The target was the regulator of nucleoside diphosphate kinase from Hyphomicrobiales.

Target sequence: MSVKYETKLPEIFIGDKDFEQLNNIAEAATNAASDVADQLMDELERAVIVPQTKLSDEVVQMGSYVSFITSDGFDRSFQLVLPRDADVSNGKISILTPIGAALIGLSGGQTIPWKTSDGRILDLTVRTVSQVPPPWC

Starting nanobody, numbered sequentially along the chain: QVQLVESGGGLVQPGGSLRLSCAASGFTFSDYRMIWVRQAPGKGPEWIAYISKGGAKIDDDSTKGRFTISRDNAKNTLYLQMTSLKPEDTALYYCARGKRNVGTYDYRGPGTQVTVSS

This is the structural model for those sequences.
């Protein structure tokens, strides 16, 4: 059996205030961030834009606390933040990273393909999304 | 030519239920987001329910979870299941072809009247 052809990318959902901010960030990105910025722009082009106050708290948005797992068993949690607020040692990951850009607009339980830095393709599954700090942060 | 035709409205008592339907033609239904919009007497139009191409649903808080939007792409039909109806739900209900910004649309039907009265 062969898999074909026209694959439509799933819709993602982004709040209108986040959309405006993220669009500005992606357009301003230069140099080493340009590939990630292009990825983010592609995501933004296909997004459904929701009034920010109506976006479900199950959707990954700016400031979300996200738990995910990869198909090889890698398990991590982080808070999705703006580039200037990034602090990997405290679990704050920039939207302008491959993982940050891949997760925006997804919901808990969704799985996407994800390419590692060494070229492997893994499944990345969002486990939980929270808009408040988890109890043991 | 885009056509959207609503049906299923009528007179119903408070606490009752109705199921609205919208028959779509003149475009590839499955490629479009759809919304229900209502307009009560003396008020501006208000969107109340949205469904994406993939079936994801967003409803307005004003309906308090009492209304459920759904779609059947094989039949080119949009639905609104309404329950626990209240007098303030009295309005003309429109089916509309939604745009990327939730609550916006490019085409709408003539509407179907829903009247909730004792």
């Amino acid at each position: 059996m062969s898999v074909k052809y026209e694959t439509k990318l799933p819709e993602i959902f982004i709040g209108d205030k986040d959309f405006e901010q993220l669009n500005n960030i992606a357009e301003a990105a230069t140099n080493a961030a340009s590939d990630v910025a292009d990825q983010l722009m592609d995501e933004l082009e296909r997004a459904v834009i929701v009034p920010q106050t109506k976006l479900s708290d199950e959707v990954v948005q700016m400031g979300s606390y996200v738990s995910f797992i990869t198909s090889d068993g890698f398990d991590r949690s982080f808070q999705l933040v703006l580039p200037r607020d990034a602090d990997v040692s405290n679990g704050k990951i920039s939207i302008l990273t491959p993982i940050g850009a891949a997760l925006i607009g997804l919901s808990g339980g969704q799985t996407i393909p994800w390419k590692t830095s060494d070229g492997r393709i893994l499944d990345l599954t969002v486990r939980t999304v929270s808009q408040v700090p988890p109890p043991w942060c | 030519q885009v056509q959207l035709v609503e049906s299923g409205g009528g007179l119903v008592q408070p606490g009752g239920s109705l199921r609205l339907s919208c028959a779509a033609s003149g475009f590839t239904f499955s490629d479009y987001r759809m919304i229900w919009v209502r307009q009560a007497p003396g008020k501006g139009p208000e969107w109340i329910a949205y469904i994406s191409k993939g079936g994801a649903k967003i409803d307005d808080d004003s309906t308090k979870g009492r209304f459920t939007i759904s779609r059947d792409n094989a039949k080119n039909t949009l639905y609104l299941q309404m329950t626990s109806l209240k007098p303030e739900d009295t309005a003309l209900y429109y089916c509309a072809r939604g745009k990327r910004n939730v609550g916006t649309y490019d085409y709408r039907g003539p509407g179907t009247q829903v009247t909730v009265s004792s």

All structures and binding changes described here were predicted by a computer model, and none was measured.

## Step 1: R33->L and R100->W

Two binder arginines were swapped for hydrophobic residues. R33 in CDR1 had formed a salt bridge with target E11 and touched V48. R100 in CDR3 had rested against target F19, E45 and A47 and hydrogen-bonded to the backbone of E45, A47 and I49.

Predicted affinity decreased relative to the starting design, and the model could not place the variant reliably. Losing the arginines' polar contacts was a likely cause, though neither swap was tested alone.

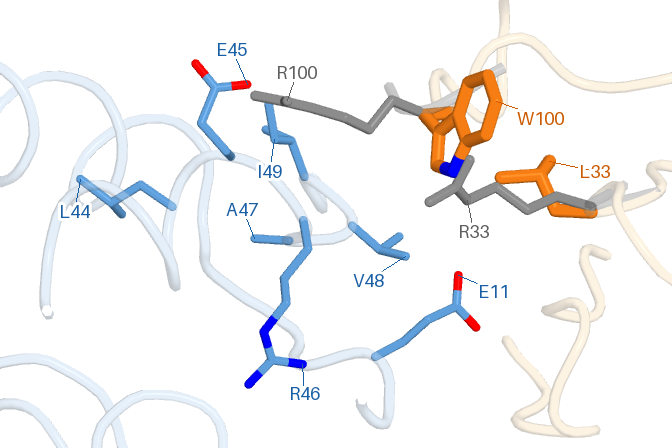
R33->L and R100->W overlaid on the earlier pose, with old side chains in gray, new ones in orange, and target residues including E11, E45 and V48 in blue. Only one of the repeated predictions is pictured each time, with dashes for its possible hydrogen bonds; some don't hold up in repeat predictions, and the text doesn't count them.

## Step 2: R33->I and Y50->R

Binder R33, the partner of target E11 and V48, became isoleucine, while Y50 in CDR2, which also lay against target V48, became arginine. By the model, this variant was less likely to bind than the starting design. No dependable structure emerged, but the pair may have removed a useful charge while putting another beside a nonpolar surface.

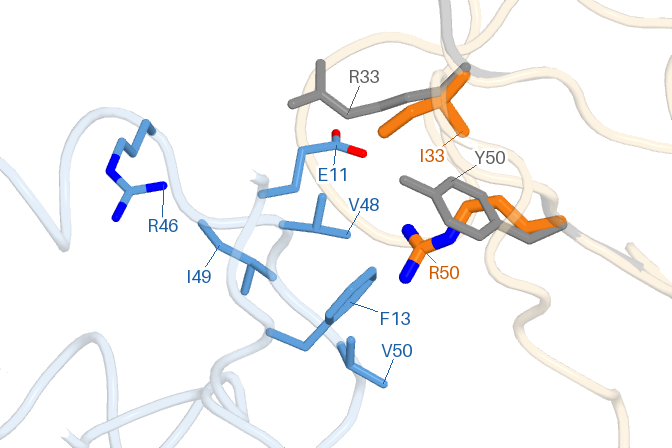
R33->I and Y50->R on the earlier pose, with target E11, F13 and V48.

## Step 3: D31->Q and S52->R

Glutamine replaced binder D31, which had made a salt bridge with target K8. Arginine replaced binder S52, which had hydrogen-bonded to target E11 and touched F13. Together they lowered predicted affinity and left the binding geometry uncertain. Glutamine could not keep the salt bridge, and arginine may have been too long for the serine's place.

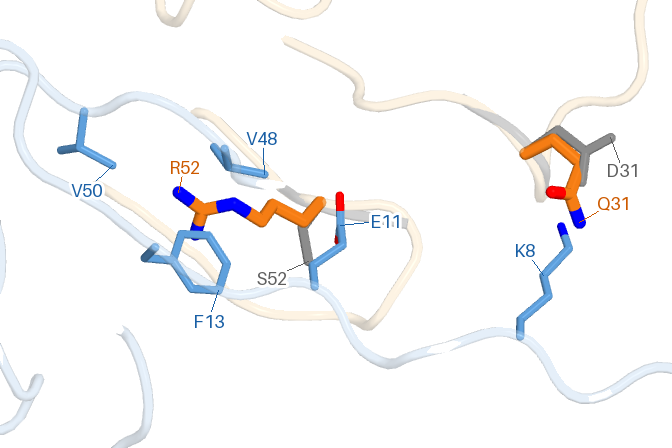
D31->Q and S52->R superimposed on the earlier pose, near target K8, E11 and F13.

## Step 4: N101->F

In the binder's CDR3, N101 had touched target I49 and was swapped for phenylalanine. Predicted affinity increased, making this the best design so far.

The ring reached target F19 as well as I49, and probably suited these nonpolar side chains better than a small polar amide had. The gain came even though binder S52 lost contact with target F13, and binder K53 with target E11.

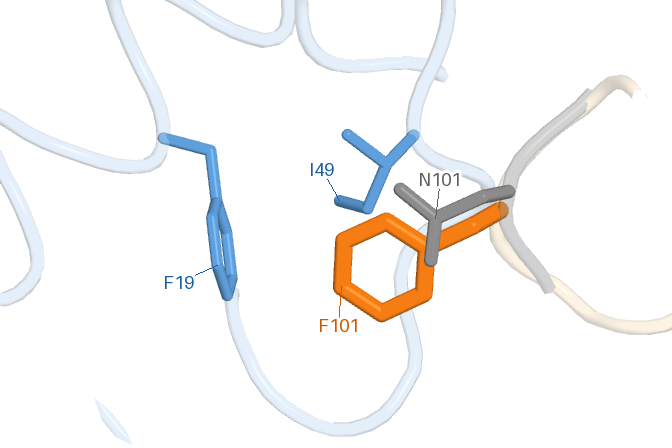
N101->F beside target F19 and I49.

## Step 5: R100->Y

Tyrosine took the place of binder R100. In the best design so far, the arginine had touched target E45 and hydrogen-bonded to the backbone of L44 and A47, while its own backbone paired with that of target I49. Predicted affinity fell sharply, and the model found no convincing placement. A rigid ring probably could not reach the backbone groups that the flexible arginine had engaged.

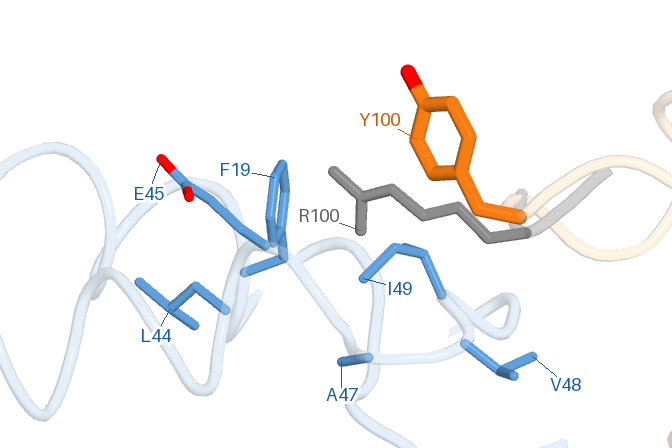
R100->Y on the earlier pose, with target L44, E45, A47 and I49.

## Step 6: G54->H and F101->N

Binder G54, whose backbone had hydrogen-bonded to target E11, became histidine, and binder F101, which had covered target F19 and I49, returned to asparagine. The model rated the variant much less likely to bind and gave no trustworthy complex. Undoing step 4 presumably explained part of the drop, and a side chain at position 54 may also have disturbed CDR2.

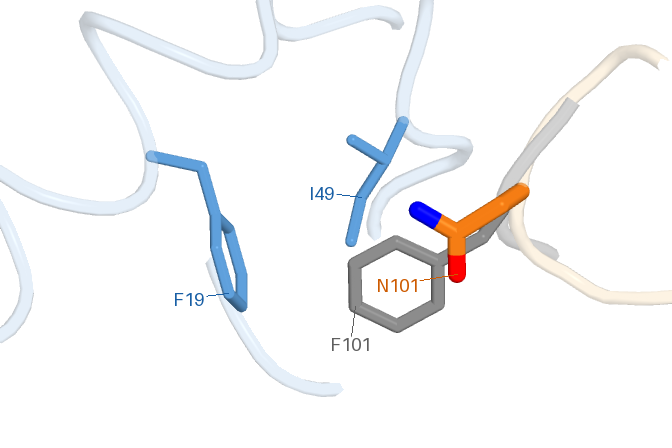
F101->N with target F19 and I49.

## Step 7: V102->A

Binder V102 was trimmed to alanine. It had paired backbone to backbone with target I49 and nestled against I49, V50 and P51. A large decrease in predicted affinity followed, with no reliable pose. Alanine could in principle form the same backbone bond, so the loss of the valine's nonpolar packing was the likelier cause.

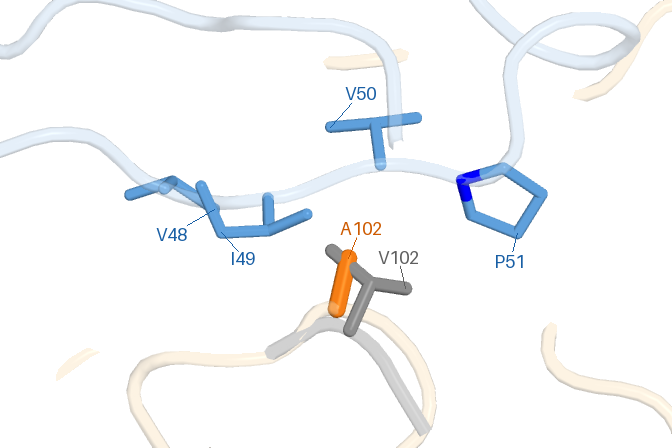
V102->A next to target I49, V50 and P51.

## Step 8: I58->H

Histidine was swapped in for binder I58, a CDR2 residue that had leaned on target F13 and V50. Binding became far less likely, by the model. The new contacts could not be established, but a flat, polar ring was plausibly a poor substitute for an aliphatic side chain on this hydrophobic patch.

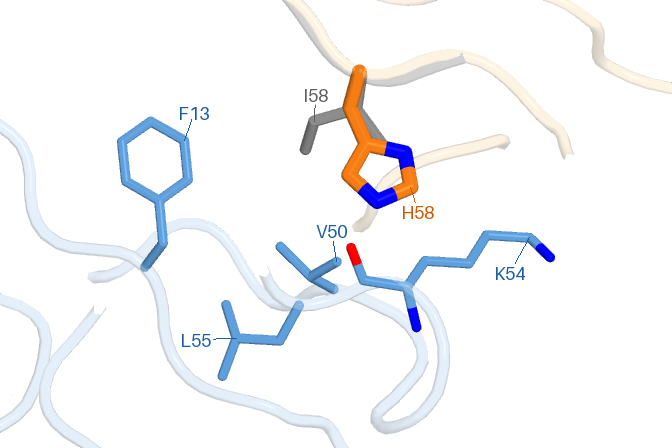
I58->H overlaid on the earlier pose, among target F13, V50, K54 and L55.

## Step 9: V102->F

Binder V102, which had sat against target I49, V50 and P51, was this time enlarged to phenylalanine. Predicted affinity dropped steeply, and the model did not settle on a pose. Taken with step 7, this suggested a closely fitted site, where alanine filled too little space and phenylalanine needed too much.

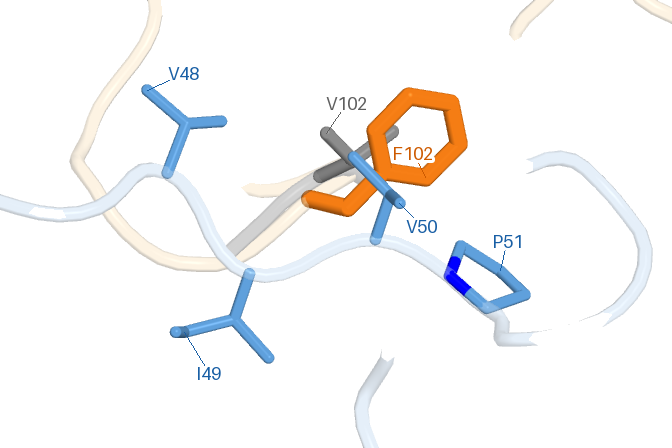
V102->F alongside target I49, V50 and P51.

## Step 10: R100->Q

Glutamine replaced binder R100, which had contacted target E45 and hydrogen-bonded to the backbone of L44, A47 and I49. The variant was more likely to bind, by the model, and Q100 was carried forward with F101.

Q100 hydrogen-bonded to the backbone of target L44, E45 and A47, and it packed against I49 while keeping the backbone pairing there. Its compact amide probably matched the exposed backbone at the end of this target helix better than arginine had. Elsewhere, target K54 lost its salt bridge with binder D60 and gained a hydrogen bond to the backbone of binder D59.

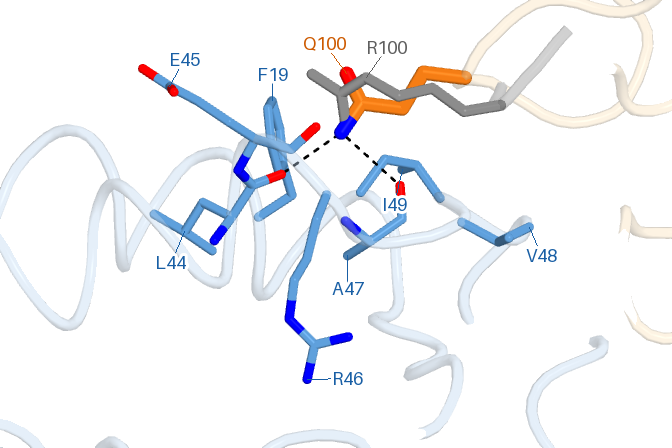
R100->Q with target L44, E45, A47 and I49.

## Step 11: Q100->G and F101->N

Binder Q100, which had bonded to the backbone of target L44, E45, A47 and I49, became glycine. Its neighbor F101, which had lain on target F19 and I49, became asparagine. Predicted affinity decreased greatly, and no credible complex was obtained. The pair removed both the amide at 100 and the ring at 101, and glycine may also have loosened CDR3.

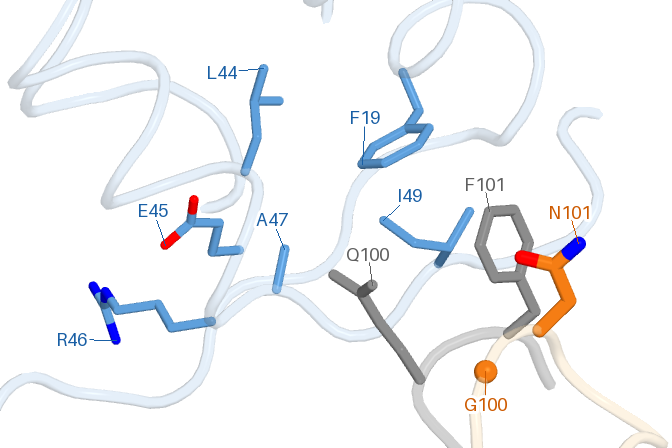
Q100->G and F101->N set on the earlier pose, near target F19, E45, A47 and I49.

## Step 12: Y50->L and F101->W

Leucine replaced binder Y50, which had touched target V48, and tryptophan replaced binder F101, which had touched target F19 and I49. The model judged this variant far less likely to bind and could not position it with confidence. Leucine may have covered V48 poorly, or tryptophan may have been too bulky, but the two effects could not be separated.

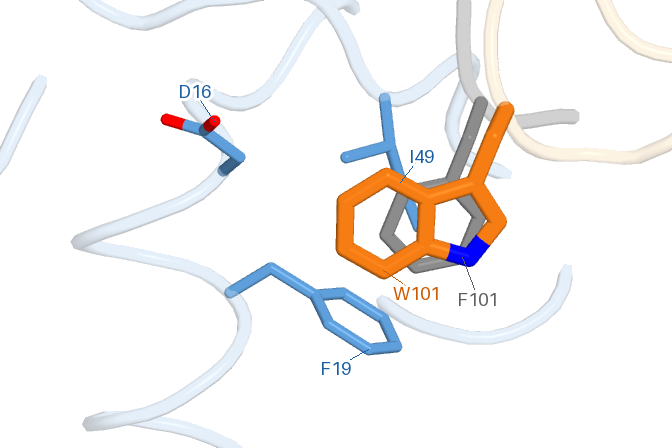
F101->W with target D16, F19 and I49.

## Step 13: G54->D and Q100->G

Binder G54, with its backbone hydrogen bond to target E11, became aspartate. Binder Q100, which had engaged target L44, E45, A47 and I49, became glycine. The result was a large fall in predicted affinity, with the pose unresolved. Aspartate could have been repelled by target E11, and glycine had no side chain to bond with the helix end, so either swap might have been responsible.

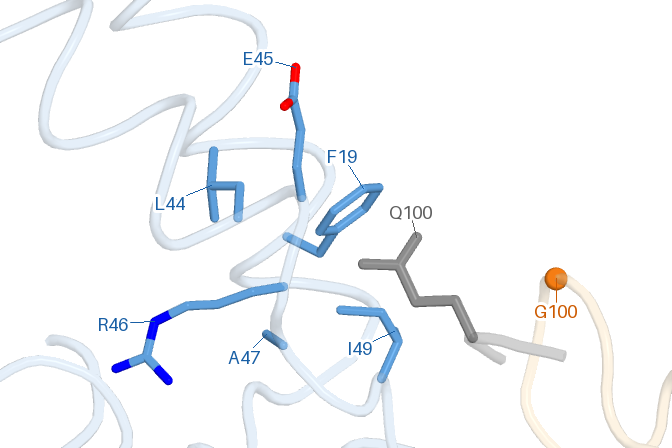
Q100->G on the earlier pose, beside target L44, E45, A47 and I49.

## Step 14: A56->Y and I58->V

In the binder's CDR2, A56 had touched target F13 and was enlarged to tyrosine, while I58, by then touching only target V50, was shortened to valine. Predicted affinity rose, and both swaps joined the best design so far.

Binder Y56 kept the contact with target F13 and added a hydrogen bond to the backbone of target S56, while binder V58 lay against target K54. Binder R33 also regained contact with target V48, and binder K53 with target E11. Tyrosine's combination of ring and hydroxyl offered a plausible explanation, although the valine could have contributed too.

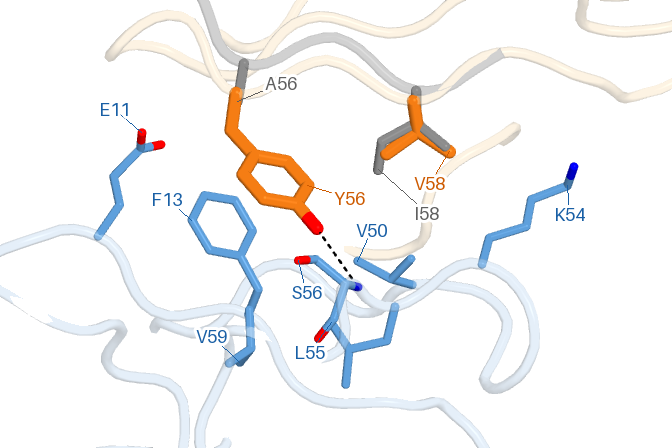
A56->Y and I58->V among target F13, V50, K54 and S56.

## Step 15: Y50->F and F101->Y

Binder Y50, against target V48, lost its hydroxyl, and binder F101, against target F19 and I49, gained one. By the model, binding became more likely, and both swaps were kept.

Each new ring touched the same target residues as its predecessor, so the contacts did not explain the gain. One possibility was that a less polar ring suited the surroundings of target V48.

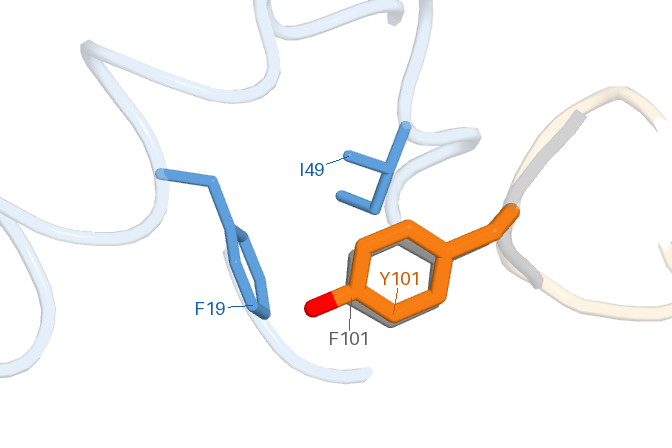
F101->Y next to target F19 and I49.

## Step 16: Q100->Y

Tyrosine replaced binder Q100, whose side chain had hydrogen-bonded to the backbone of target L44, E45 and A47 and touched I49. Predicted affinity decreased by a wide margin.

Y100 retained the packing and backbone pairing with target I49, but the bonds to L44, E45 and A47 disappeared. As in step 5, the position appeared to need a slender, flexible hydrogen-bond donor.

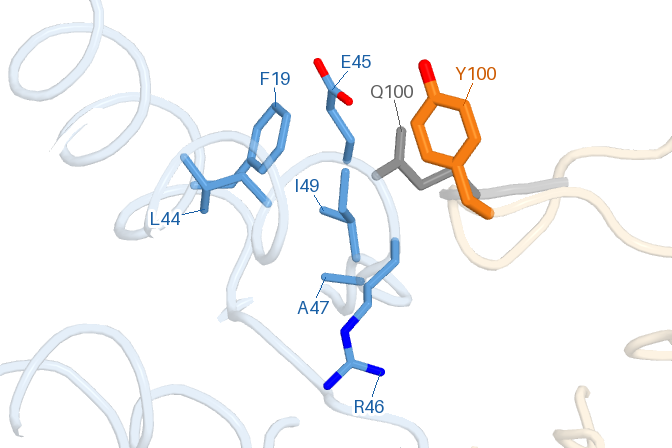
Q100->Y with target L44, E45, A47 and I49.

## Step 17: F50->Y

Binder F50, which had rested on target V48, was returned to tyrosine while Y101 stayed in place. The variant was less likely to bind, by the model, so F50 was retained.

Tyrosine still touched target V48, leaving no clear cause in the contacts, though partly burying a hydroxyl may have carried a cost. This single swap supported a role for F50 in the gain at step 15, while the contribution of Y101 remained unknown.

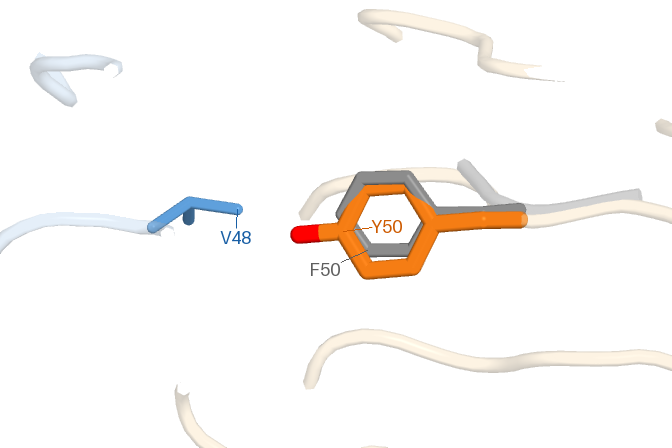
F50->Y beside target V48.

## The best design and what the predictions favored

The best design overall came from step 15. It carried Y50->F, A56->Y, I58->V, R100->Q and N101->Y, its interface was modelled with confidence, and its predicted affinity was far higher than that of the starting design.

Final sequence: QVQLVESGGGLVQPGGSLRLSCAASGFTFSDYRMIWVRQAPGKGPEWIAFISKGGYKVDDDSTKGRFTISRDNAKNTLYLQMTSLKPEDTALYYCARGKQYVGTYDYRGPGTQVTVSS

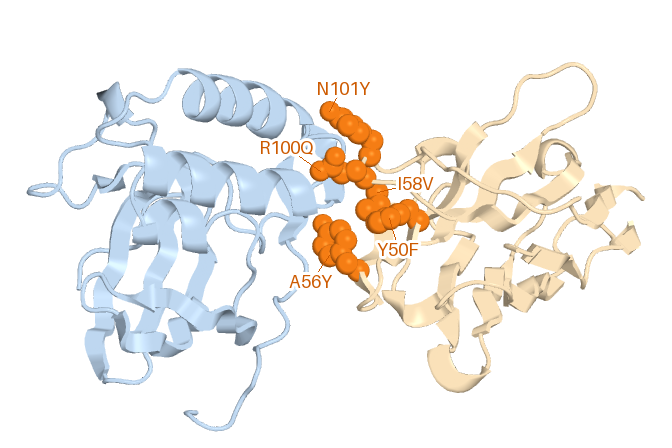
The whole final complex, with the target in pale blue, the binder in pale orange, and side chains that differed from the start as orange spheres.

The predictions favored a CDR3 that paired its backbone with target I49 through binder positions 100 and 102. Position 100 did best with glutamine, which bonded to the backbone of target L44, E45 and A47. Position 101 suited phenylalanine or tyrosine over target F19 and I49, and position 102 suited valine against target V50 and P51.

In CDR2, the model preferred phenylalanine at 50 against target V48 and, as a pair, tyrosine at 56 against target F13 and valine at 58 against target K54. Polar contacts completed the interface: binder S52 and the backbones of binder K53 and G54 engaged target E11, while binder D59 and D61 engaged target K54. Binder R33 and W47 added packing against target V48 and K54, respectively.

The clearest choices to avoid, by the model, were tyrosine at 100, alanine or phenylalanine at 102, and histidine at 58. Asparagine at 101 and tyrosine at 50 were also disfavored. Glycine or tryptophan at 100, tryptophan at 101, leucine or arginine at 50, and replacements of binder D31, R33, S52 or G54 were tested only in paired swaps, so the case against each was less certain.